# Reshaping a minibinder against a branched-chain amino acid aminotransferase

The starting design is a 63-residue helical minibinder, and its target is a branched-chain amino acid aminotransferase from Campylobacterota.

Target sequence: MSLLLETIHAAEGKILHVNYHQARLEYSLKQLGLRVRHNLLTLLHPPVKGVYRCRVVYDEQTCTVEYLPYVPKKIKTLKVIEAPILNYGLKYADRSALDALFQLRGHCDDIAIIQNGFLSDTTIANIALFDGKQWCTPTSPLLHGTTRQRLLDTKKIIEKPIPLSSIERYQKSAVFNAMMGFVELEDGIIF

Starting design: MTEEEVDAIMKYIRSGAIPTYLAKQGAFEALYRILKALGQDELAERVKKELEDFIDMENMQSI

Predicted complex (target, then binder):
């Protein structure tokens, strides 16, 4: 049975956006034909002081929780990498395919992954590009991030197919995930 | 210890057989300290680099 993962921002005794993480946990188990038995609100008890990456590894029966001190790291540049099609759809605890792609970043901080000629994700974050009027996020990310869903629900971003050839026409780029939030890149995407 | 044995142990640490981040981190640290105690500084530094890479990758991911 493959283990699944949730990575949740915990700060000053609070679990941020836990309803989105709970929804993804329920979706992932249901996609595997499994029953939902975990309630993150009752399971999570973060330290009262400080900022933590709350790491939840789970399957149908088990749930292991870790609170790891969070050390923010700036991401300024992404190297474009065309990759084989990854069937990643669910957030599995095994990240080995993404870790291997991450090693291809060279001097950049991470990679911008191209699948079938279209932009998808970095190894750690979803991507948005600014077209001059609105922030566009790829319609086919490798992973449907919880922050991605929240920003879509609040209309802060919109979905758009982003061909590799069109990336240079966008004015700004940003990355986002549960820990860093939405961060505009200073130097952007490097080809 | 041999280079092959150290490589096999590090592969085992990264596997699902050690399920938590803290247990994996502790296993890398223990291997490092054992190799230092055995005087195998070159192998110990390889393990230290693997531990640093493991920590960096874990700190960055949170889609």
């Amino acid at each position: 049975m493959s283990l699944l993962l949730e990575t949740i921002h915990a700060a000053e005794g609070k679990i941020l956006h836990v309803n989105y993480h709970q929804a993804r946990l329920e979706y992932s188990l249901k996609q595997l034909g499994l029953r939902v038995r975990h309630n993150l609100l009752t399971l999570l008890h973060p330290p009262v002081k400080g900022v933590y990456r709350c790491r939840v590894v789970y399957d149908e029966q088990t749930c292991t929780v870790e609170y790891l001190p969070y050390v923010p790291k700036k991401i300024k540049t992404l190297k474009v990498i065309e990759a084989p099609i990854l069937n990643y759809g669910l957030k599995y605890a095994d990240r080995s395919a993404l870790d291997a792609l991450f090693q291809l970043r060279g001097h950049c901080d991470d990679i911008a992954i191209i699948q079938n000629g279209f932009l998808s994700d970095t190894t750690i974050a979803n991507i948005a590009l600014f077209d001059g009027k609105q922030w566009c996020t790829p319609t086919s990310p490798l992973l449907h991030g919880t922050t991605r869903q929240r920003l879509l629900d609040t209309k802060k971003i919109i979905e758009k197919p982003i061909p590799l050839s069109s990336i240079e026409r966008y004015q700004k780029s940003a990355v986002f995930n549960a820990m860093m939030g939405f961060v505009e890149l200073e130097d952007g995407i490097i080809f | 210890m041999t280079e092959e044995e150290v490589d096999a142990i590090m592969k085992y640490i990264r596997s699902g057989a050690i399920p938590t981040y803290l247990a994996k981190q502790g296993a890398f640290e223990a291997l490092y300290r054992i190799l230092k105690a055995l005087g195998q500084d070159e192998l110990a530094e390889r393990v230290k680099k693997e531990l640093e890479d493991f920590i960096d990758m874990e700190n960055m991911q949170s889609i």

The binder's Thr20, Tyr21 and Leu22, where helix 2 begins, lie against target strands carrying Arg55, Glu66 and Leu68. The end of helix 3 reaches the target's Arg53 and Phe102, and the binder's tail, residues 61 to 63, settles among target loops around Ile124.

All structures and binding changes here are computed, not observed in an experiment. Each variant carries mutations in the binder and is compared with the parent, the best design up to that point.

## The end of helix 3 and the tail

The first variant has methionine in place of both Asp56 and Glu58. Modelled with the target, it appears to be a weaker binder. Asp56 only grazes the target's Lys73, but Glu58 forms salt bridges with the target's Arg53 and Arg55, which neutral methionine cannot replace. Losing them is a plausible cause, although the variant cannot be placed reliably.

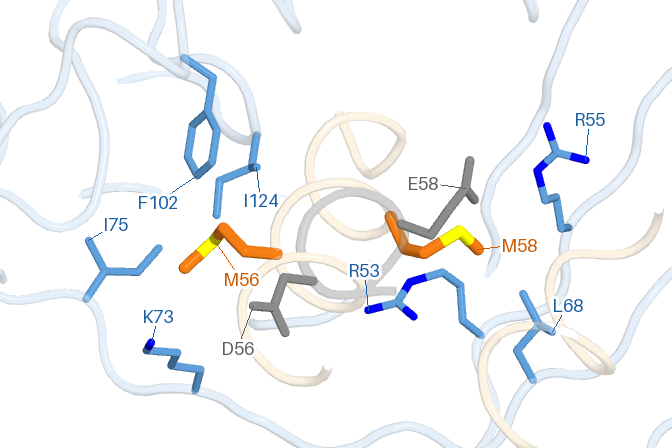
Methionines at binder positions 56 and 58 with target Arg53, Arg55 and Lys73, showing old side chains in gray, new ones in orange and target residues in blue. In every panel, a dashed line is a polar contact in that particular model; the text follows the consensus of the predictions, so the two can differ.

With glycine in place of Glu58 and tryptophan in place of Ile63, predicted binding goes down. Glycine gives up the same salt bridges and tends to loosen a helix. Tryptophan may be too bulky for the spot where Ile63 rests against the target's Ile124, Ala125 and Leu143. No dependable structure emerges to test either idea.

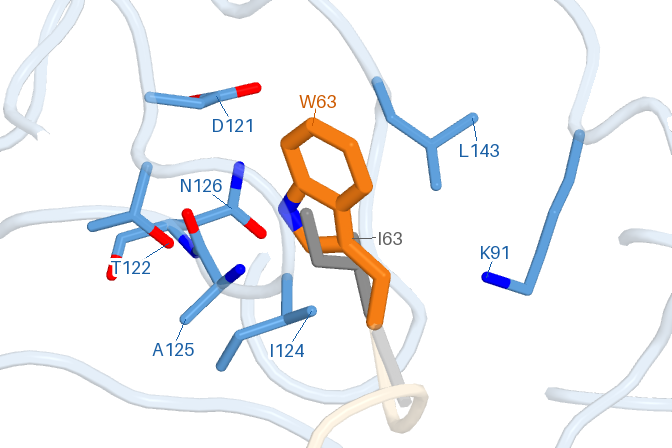
Tryptophan in place of Ile63, with target Ile124, Ala125 and Leu143.

Next come glutamate in place of Gln61 and asparagine in place of Ile63. Computed affinity improves greatly over the parent. Glu61 keeps glutamine's hydrogen bond to the target's Thr7 and its packing against Arg95 and Ile124, while the hydrogen bond to the target's Lys91 becomes a salt bridge. Asn63 retains isoleucine's contacts and adds a backbone hydrogen bond to that same lysine. Between them, the binder's Ser62 gains a main-chain hydrogen bond with the target's Ile124. The tail seems better anchored, though the mutations share the credit. Both are carried forward in the new parent.

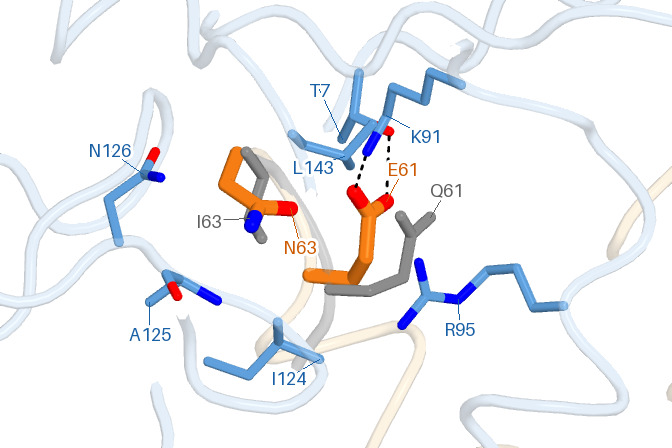
Glutamate in place of Gln61 and asparagine in place of Ile63, with target Thr7, Lys91 and Ile124.

Against this parent, a variant with aspartate in place of Gly16 and lysine in place of Met60 is predicted to bind far more weakly. Gly16, in a loop, just brushes the target's Leu3, whereas Met60 nestles among the target's Lys73, Ile75, Phe102 and Ile124. A charge probably suits that largely oily patch poorly, and losing glycine may also strain the loop. The variant's own position on the target is uncertain.

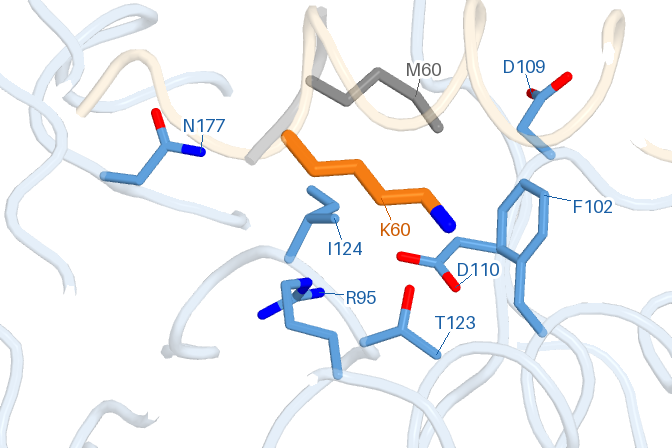
Lysine in place of Met60, laid onto the parent's pose, with target Phe102, Asp109 and Ile124.

With valine in place of Glu58 and aspartate in place of Glu61, interaction with the target is expected to be strongly disfavoured. Valine cannot pair with the target's Arg53 and Arg55. Aspartate keeps the negative charge but is one carbon shorter, perhaps too short to reach both Thr7 and Lys91 on the target. Lacking a trustworthy structure, these remain inferences.

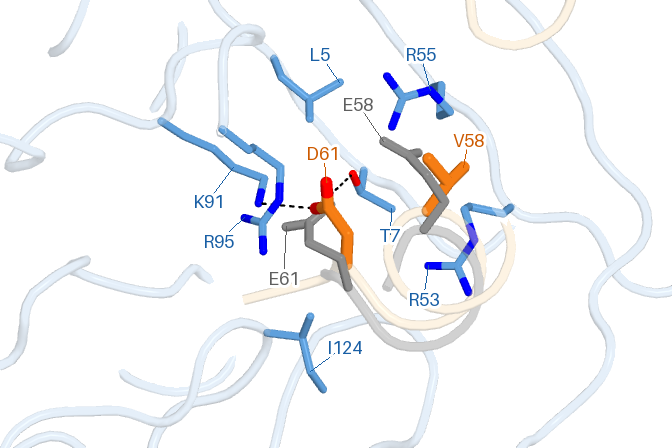
Valine in place of Glu58 and aspartate in place of Glu61, with target Arg53, Arg55 and Lys91.

## Tyr21 and the contacts around the target's Asp99

A variant with lysine in place of Tyr21 and isoleucine in place of Met57 looks a much weaker binder when modelled. The parent's tyrosine lies against the target's Arg55 and Leu68, and Met57 against Leu98, Asp99 and Phe102 of a target helix. Lysine would trade a flat ring for a positive charge beside an arginine, and branched isoleucine may fit less easily than flexible methionine. No settled binding arrangement is found.

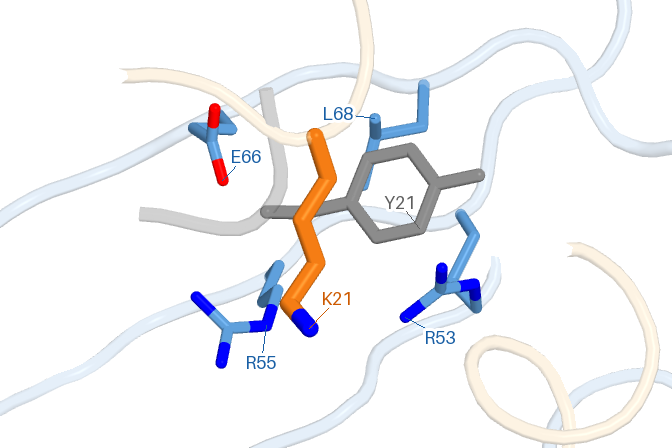
Lysine in place of Tyr21, with target Arg55, Glu66 and Leu68.

With asparagine in place of Arg14 and glutamate in place of Tyr21, computed binding falls sharply. Arg14, on helix 1, makes a salt bridge with the target's Asp99 that short, neutral asparagine cannot. Glutamate might complement the target's Arg55, but it lacks the ring and would sit near the target's Glu66. Its actual contacts are unknown, because the complex is too uncertain to read.

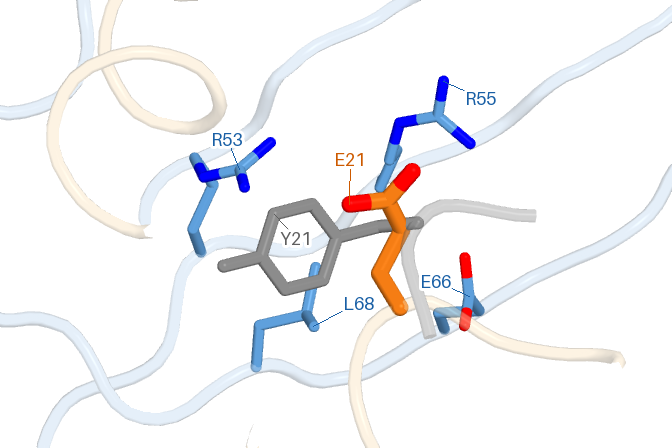
Glutamate in place of Tyr21, with target Arg53, Arg55 and Glu66.

Glutamine in place of Tyr21, together with phenylalanine in place of Met57, brings a large predicted decline from the parent. Locally, the contacts do not explain it. Gln21 keeps tyrosine's partners and adds a hydrogen bond to the target's Arg53, while Phe57 extends its packing to the target's Arg95, Thr123 and Ile124. Further up helix 3, however, the binder's Glu50 loses the target's Gln103, and the binder's Asp53 loses the target's Phe102 and Arg105. The larger ring may be nudging the helix out of position.

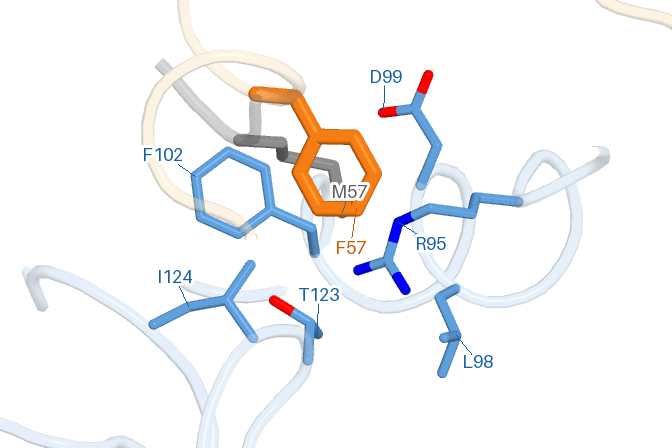
Phenylalanine in place of Met57, with target Leu98, Asp99, Phe102 and Ile124.

## Glu61, Met60 and their neighbours

Set beside the parent, a variant with alanine in place of Glu50 and glutamine in place of Glu61 is predicted to bind more weakly. Alanine drops the hydrogen bond to the target's Gln103. Glutamine, the starting residue at 61, keeps the same partners but meets the target's Lys91 with only a hydrogen bond. The binder's Asn59 picks up a hydrogen bond to the backbone of the target's Val71, evidently without compensating. The result fits a preference for negative charge at 61, though the loss at 50 may contribute.

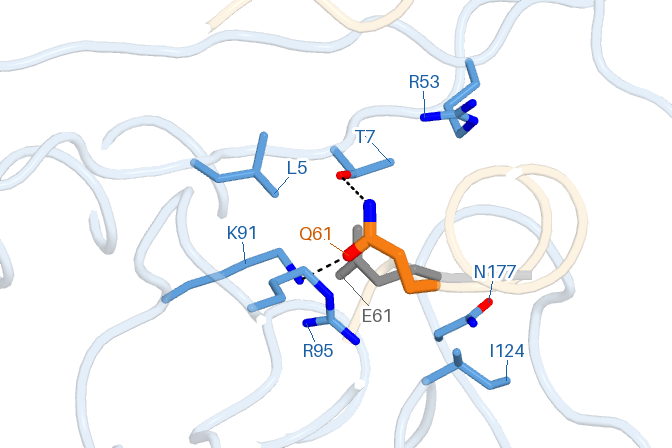
Glutamine in place of Glu61, with target Thr7, Lys91 and Arg95.

When asparagine in place of Arg14 is paired with lysine in place of Met60, the modelled interaction is heavily disfavoured, and no convincing placement results. The pair removes the salt bridge to the target's Asp99 and brings a charge toward its Ile75, Phe102 and Ile124. Each mutation has already appeared in a much weaker predicted binder, but neither has been tried alone.

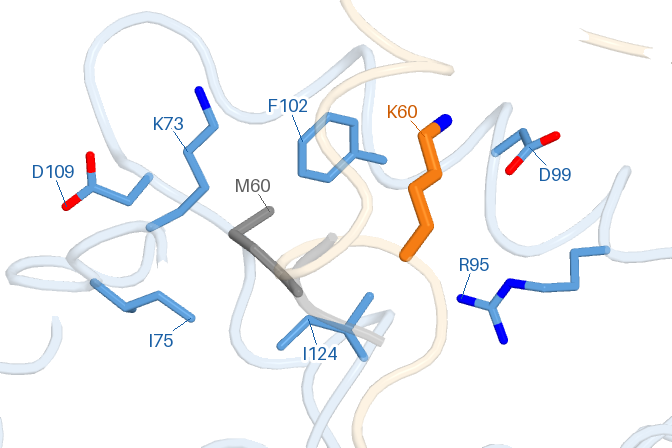
Lysine in place of Met60, laid onto the parent's pose, with target Lys73, Ile75 and Phe102.

The variant with asparagine in place of Tyr21 and glutamine in place of Glu61 is seemingly a far weaker binder in the model, which cannot say where it sits. Small, polar asparagine would cover less of the target's Arg55 and Leu68, and glutamine forgoes the salt bridge to its Lys91. Gln61 cost less when paired with Ala50, which suggests that losing the tyrosine matters here.

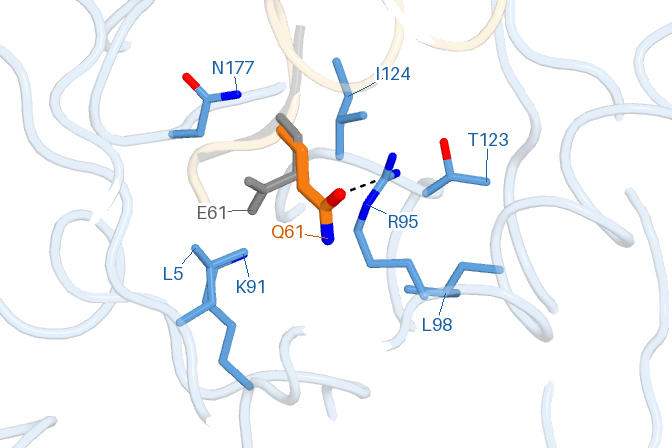
Glutamine in place of Glu61, with target Lys91, Arg95 and Ile124.

With lysine in place of Tyr21 and aspartate in place of Glu61, expected binding drops steeply. Ring packing on the target's Arg55 and the reach to its Lys91 are probably both compromised, so both ends of the interface could loosen together. The structure is too doubtful to confirm this.

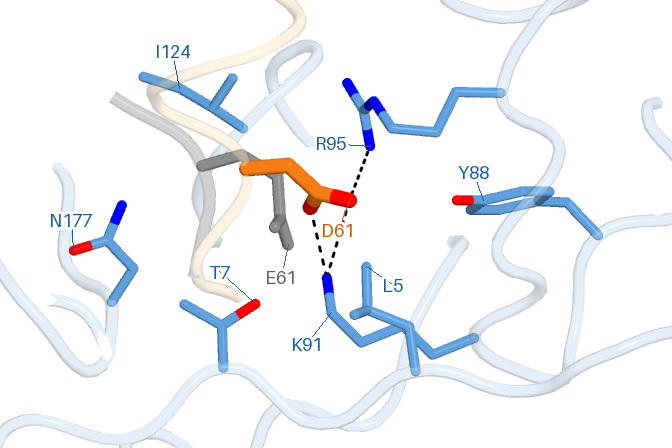
Aspartate in place of Glu61, with target Thr7, Lys91 and Arg95.

For lysine in place of Met57 and serine in place of Met60, computed affinity is far below the parent's. The methionines sit about a helical turn apart, and both touch the target's Phe102. Lysine could in principle pair with the target's Asp99, but no credible complex forms. A charged side chain and a small polar one probably make a poor cover for the aromatic ring.

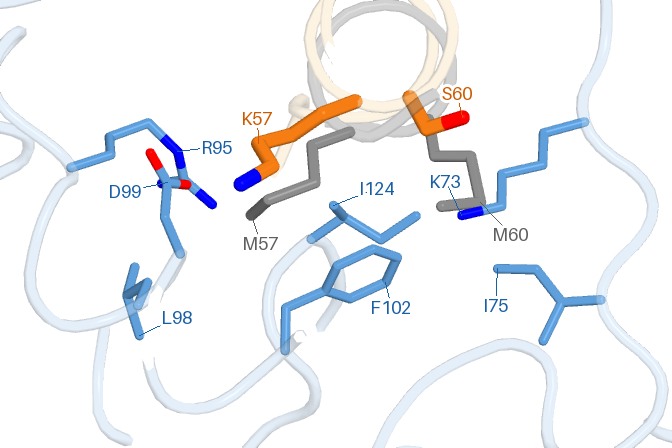
Lysine in place of Met57 and serine in place of Met60, with target Asp99, Phe102 and Ile124.

## The loop before helix 2 and the far end of the binder

Compared with the parent, a variant with valine in place of Pro19 and lysine in place of Gln25 is predicted to bind more tightly. Val19 preserves proline's backbone hydrogen bond to the target's Arg55 and adds packing against the target's Val57 and Thr64, strand residues that suit a small hydrophobic partner. Position 25 has no lasting target contact before or after. Valine is thus the likelier cause, though an indirect effect of lysine is possible. Both mutations pass into the new parent.

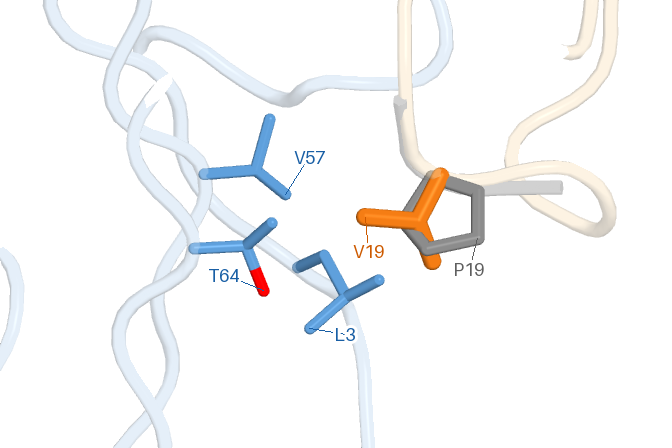
Valine in place of Pro19, with target Leu3, Val57 and Thr64.

With arginine in place of both Met57 and Glu61, the interaction is predicted to be much less favourable. Arg57 gains a salt bridge to the target's Asp99 and a hydrogen bond to its Thr123, but the binder's Arg14 loses Asp99, so one bridge merely replaces another. Arg61 gives up the target's Lys91 and Ile124 and brings positive charge into an already basic site, probably the heavier cost.

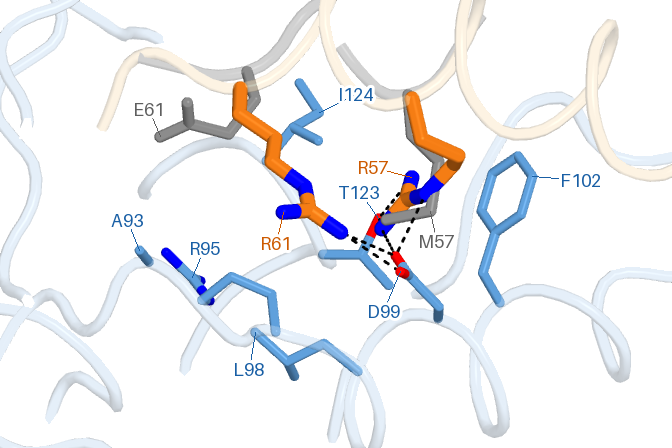
Arginines in place of Met57 and Glu61, with target Arg95, Asp99 and Phe102.

With alanine in place of Glu58 and histidine in place of Asn63, modelled binding goes down a long way. His63 actually gains contacts, including hydrogen bonds to the target's Asp121 and the backbones of Ile124 and Ala125. On helix 3, the binder's Asp53 takes over from Glu50 as partner to the target's Gln103. Ala58 keeps its backbone hydrogen bond to the target's Arg53 but loses the salt bridges, which may outweigh anything histidine adds.

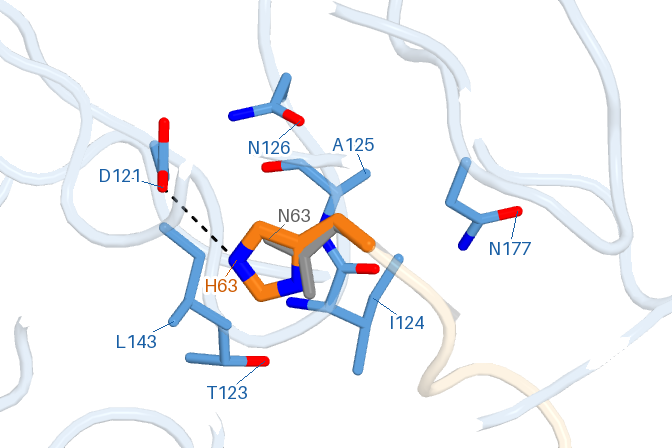
Histidine in place of Asn63, with target Asp121, Ile124, Ala125 and Asn126.

Methionine in place of Leu22, with glutamine in place of Asn59, leaves computed affinity about level with the parent's. Met22 repeats leucine's backbone hydrogen bond to the target's Glu66 and its packing on Leu68. Gln59 leans on the target's Lys73, which asparagine only skims. These conservative mutations appear tolerated, but the parent stays unchanged.

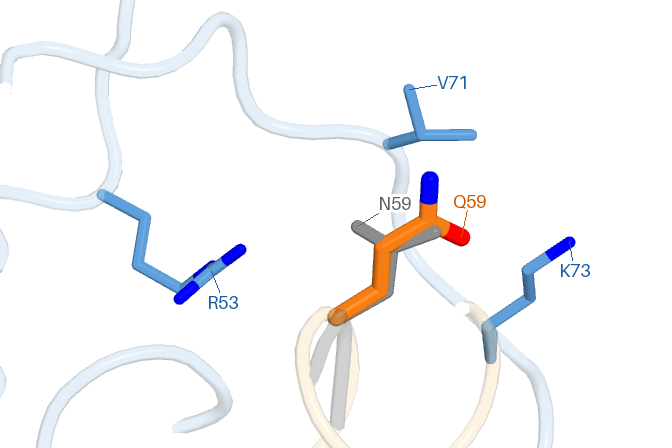
Glutamine in place of Asn59, with target Arg53, Val71 and Lys73.

Relative to the parent, a variant with isoleucine in place of Val19 and lysine in place of Glu58 is predicted to bind far more weakly. Ile19 still touches the target's Val57 and Thr64 but loses the backbone hydrogen bond to Arg55. Lys58 replaces the salt bridges with a like charge near the target's Arg55 and Arg95. The binder's Glu61 picks up a salt bridge to Arg55, while its Arg14 and Met60 slip off the target's Asp99 and Phe102, respectively. Repulsion at 58 plausibly drives this rearrangement.

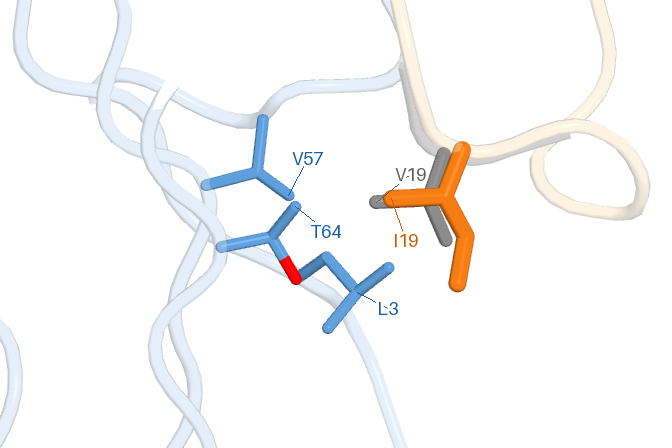
Isoleucine in place of Val19, with target Leu3, Val57 and Thr64.

## What the target asks of a binder

The best design overall carries Val19, Lys25, Glu61 and Asn63. It is predicted to bind far better than the starting design, and its interface is modelled with confidence.

Final design: MTEEEVDAIMKYIRSGAIVTYLAKKGAFEALYRILKALGQDELAERVKKELEDFIDMENMESN

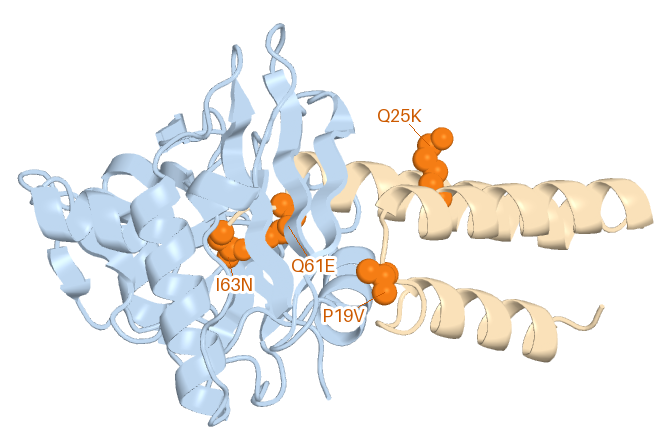
The whole final complex, with the target in pale blue, the binder in pale orange and side chains that differ from the start as orange spheres.

The predictions favour glutamate at binder positions 58 and 61, the first facing the target's Arg53 and Arg55 and the second its Lys91. They favour a tail, Ser62 and Asn63, whose backbone hydrogen-bonds to the target's loops. Around the target's Phe102 they favour flexible, hydrophobic methionines at 57 and 60, with the binder's Arg14 pairing with the target's Asp99 nearby. On the target's strands they favour a compact hydrophobic residue at 19 and the tyrosine ring at 21, while 22 and 59 accept conservative changes.

Because mutations come in pairs, these preferences for single positions are inferences. The predictions argue against removing or reversing the charge at 58 or 61, shortening the side chain at 61, exchanging the ring at 21 for a polar side chain, or putting charged or small polar residues at 57 and 60. Extra local contacts do not by themselves signal better predicted binding, especially when established salt bridges are lost along the way.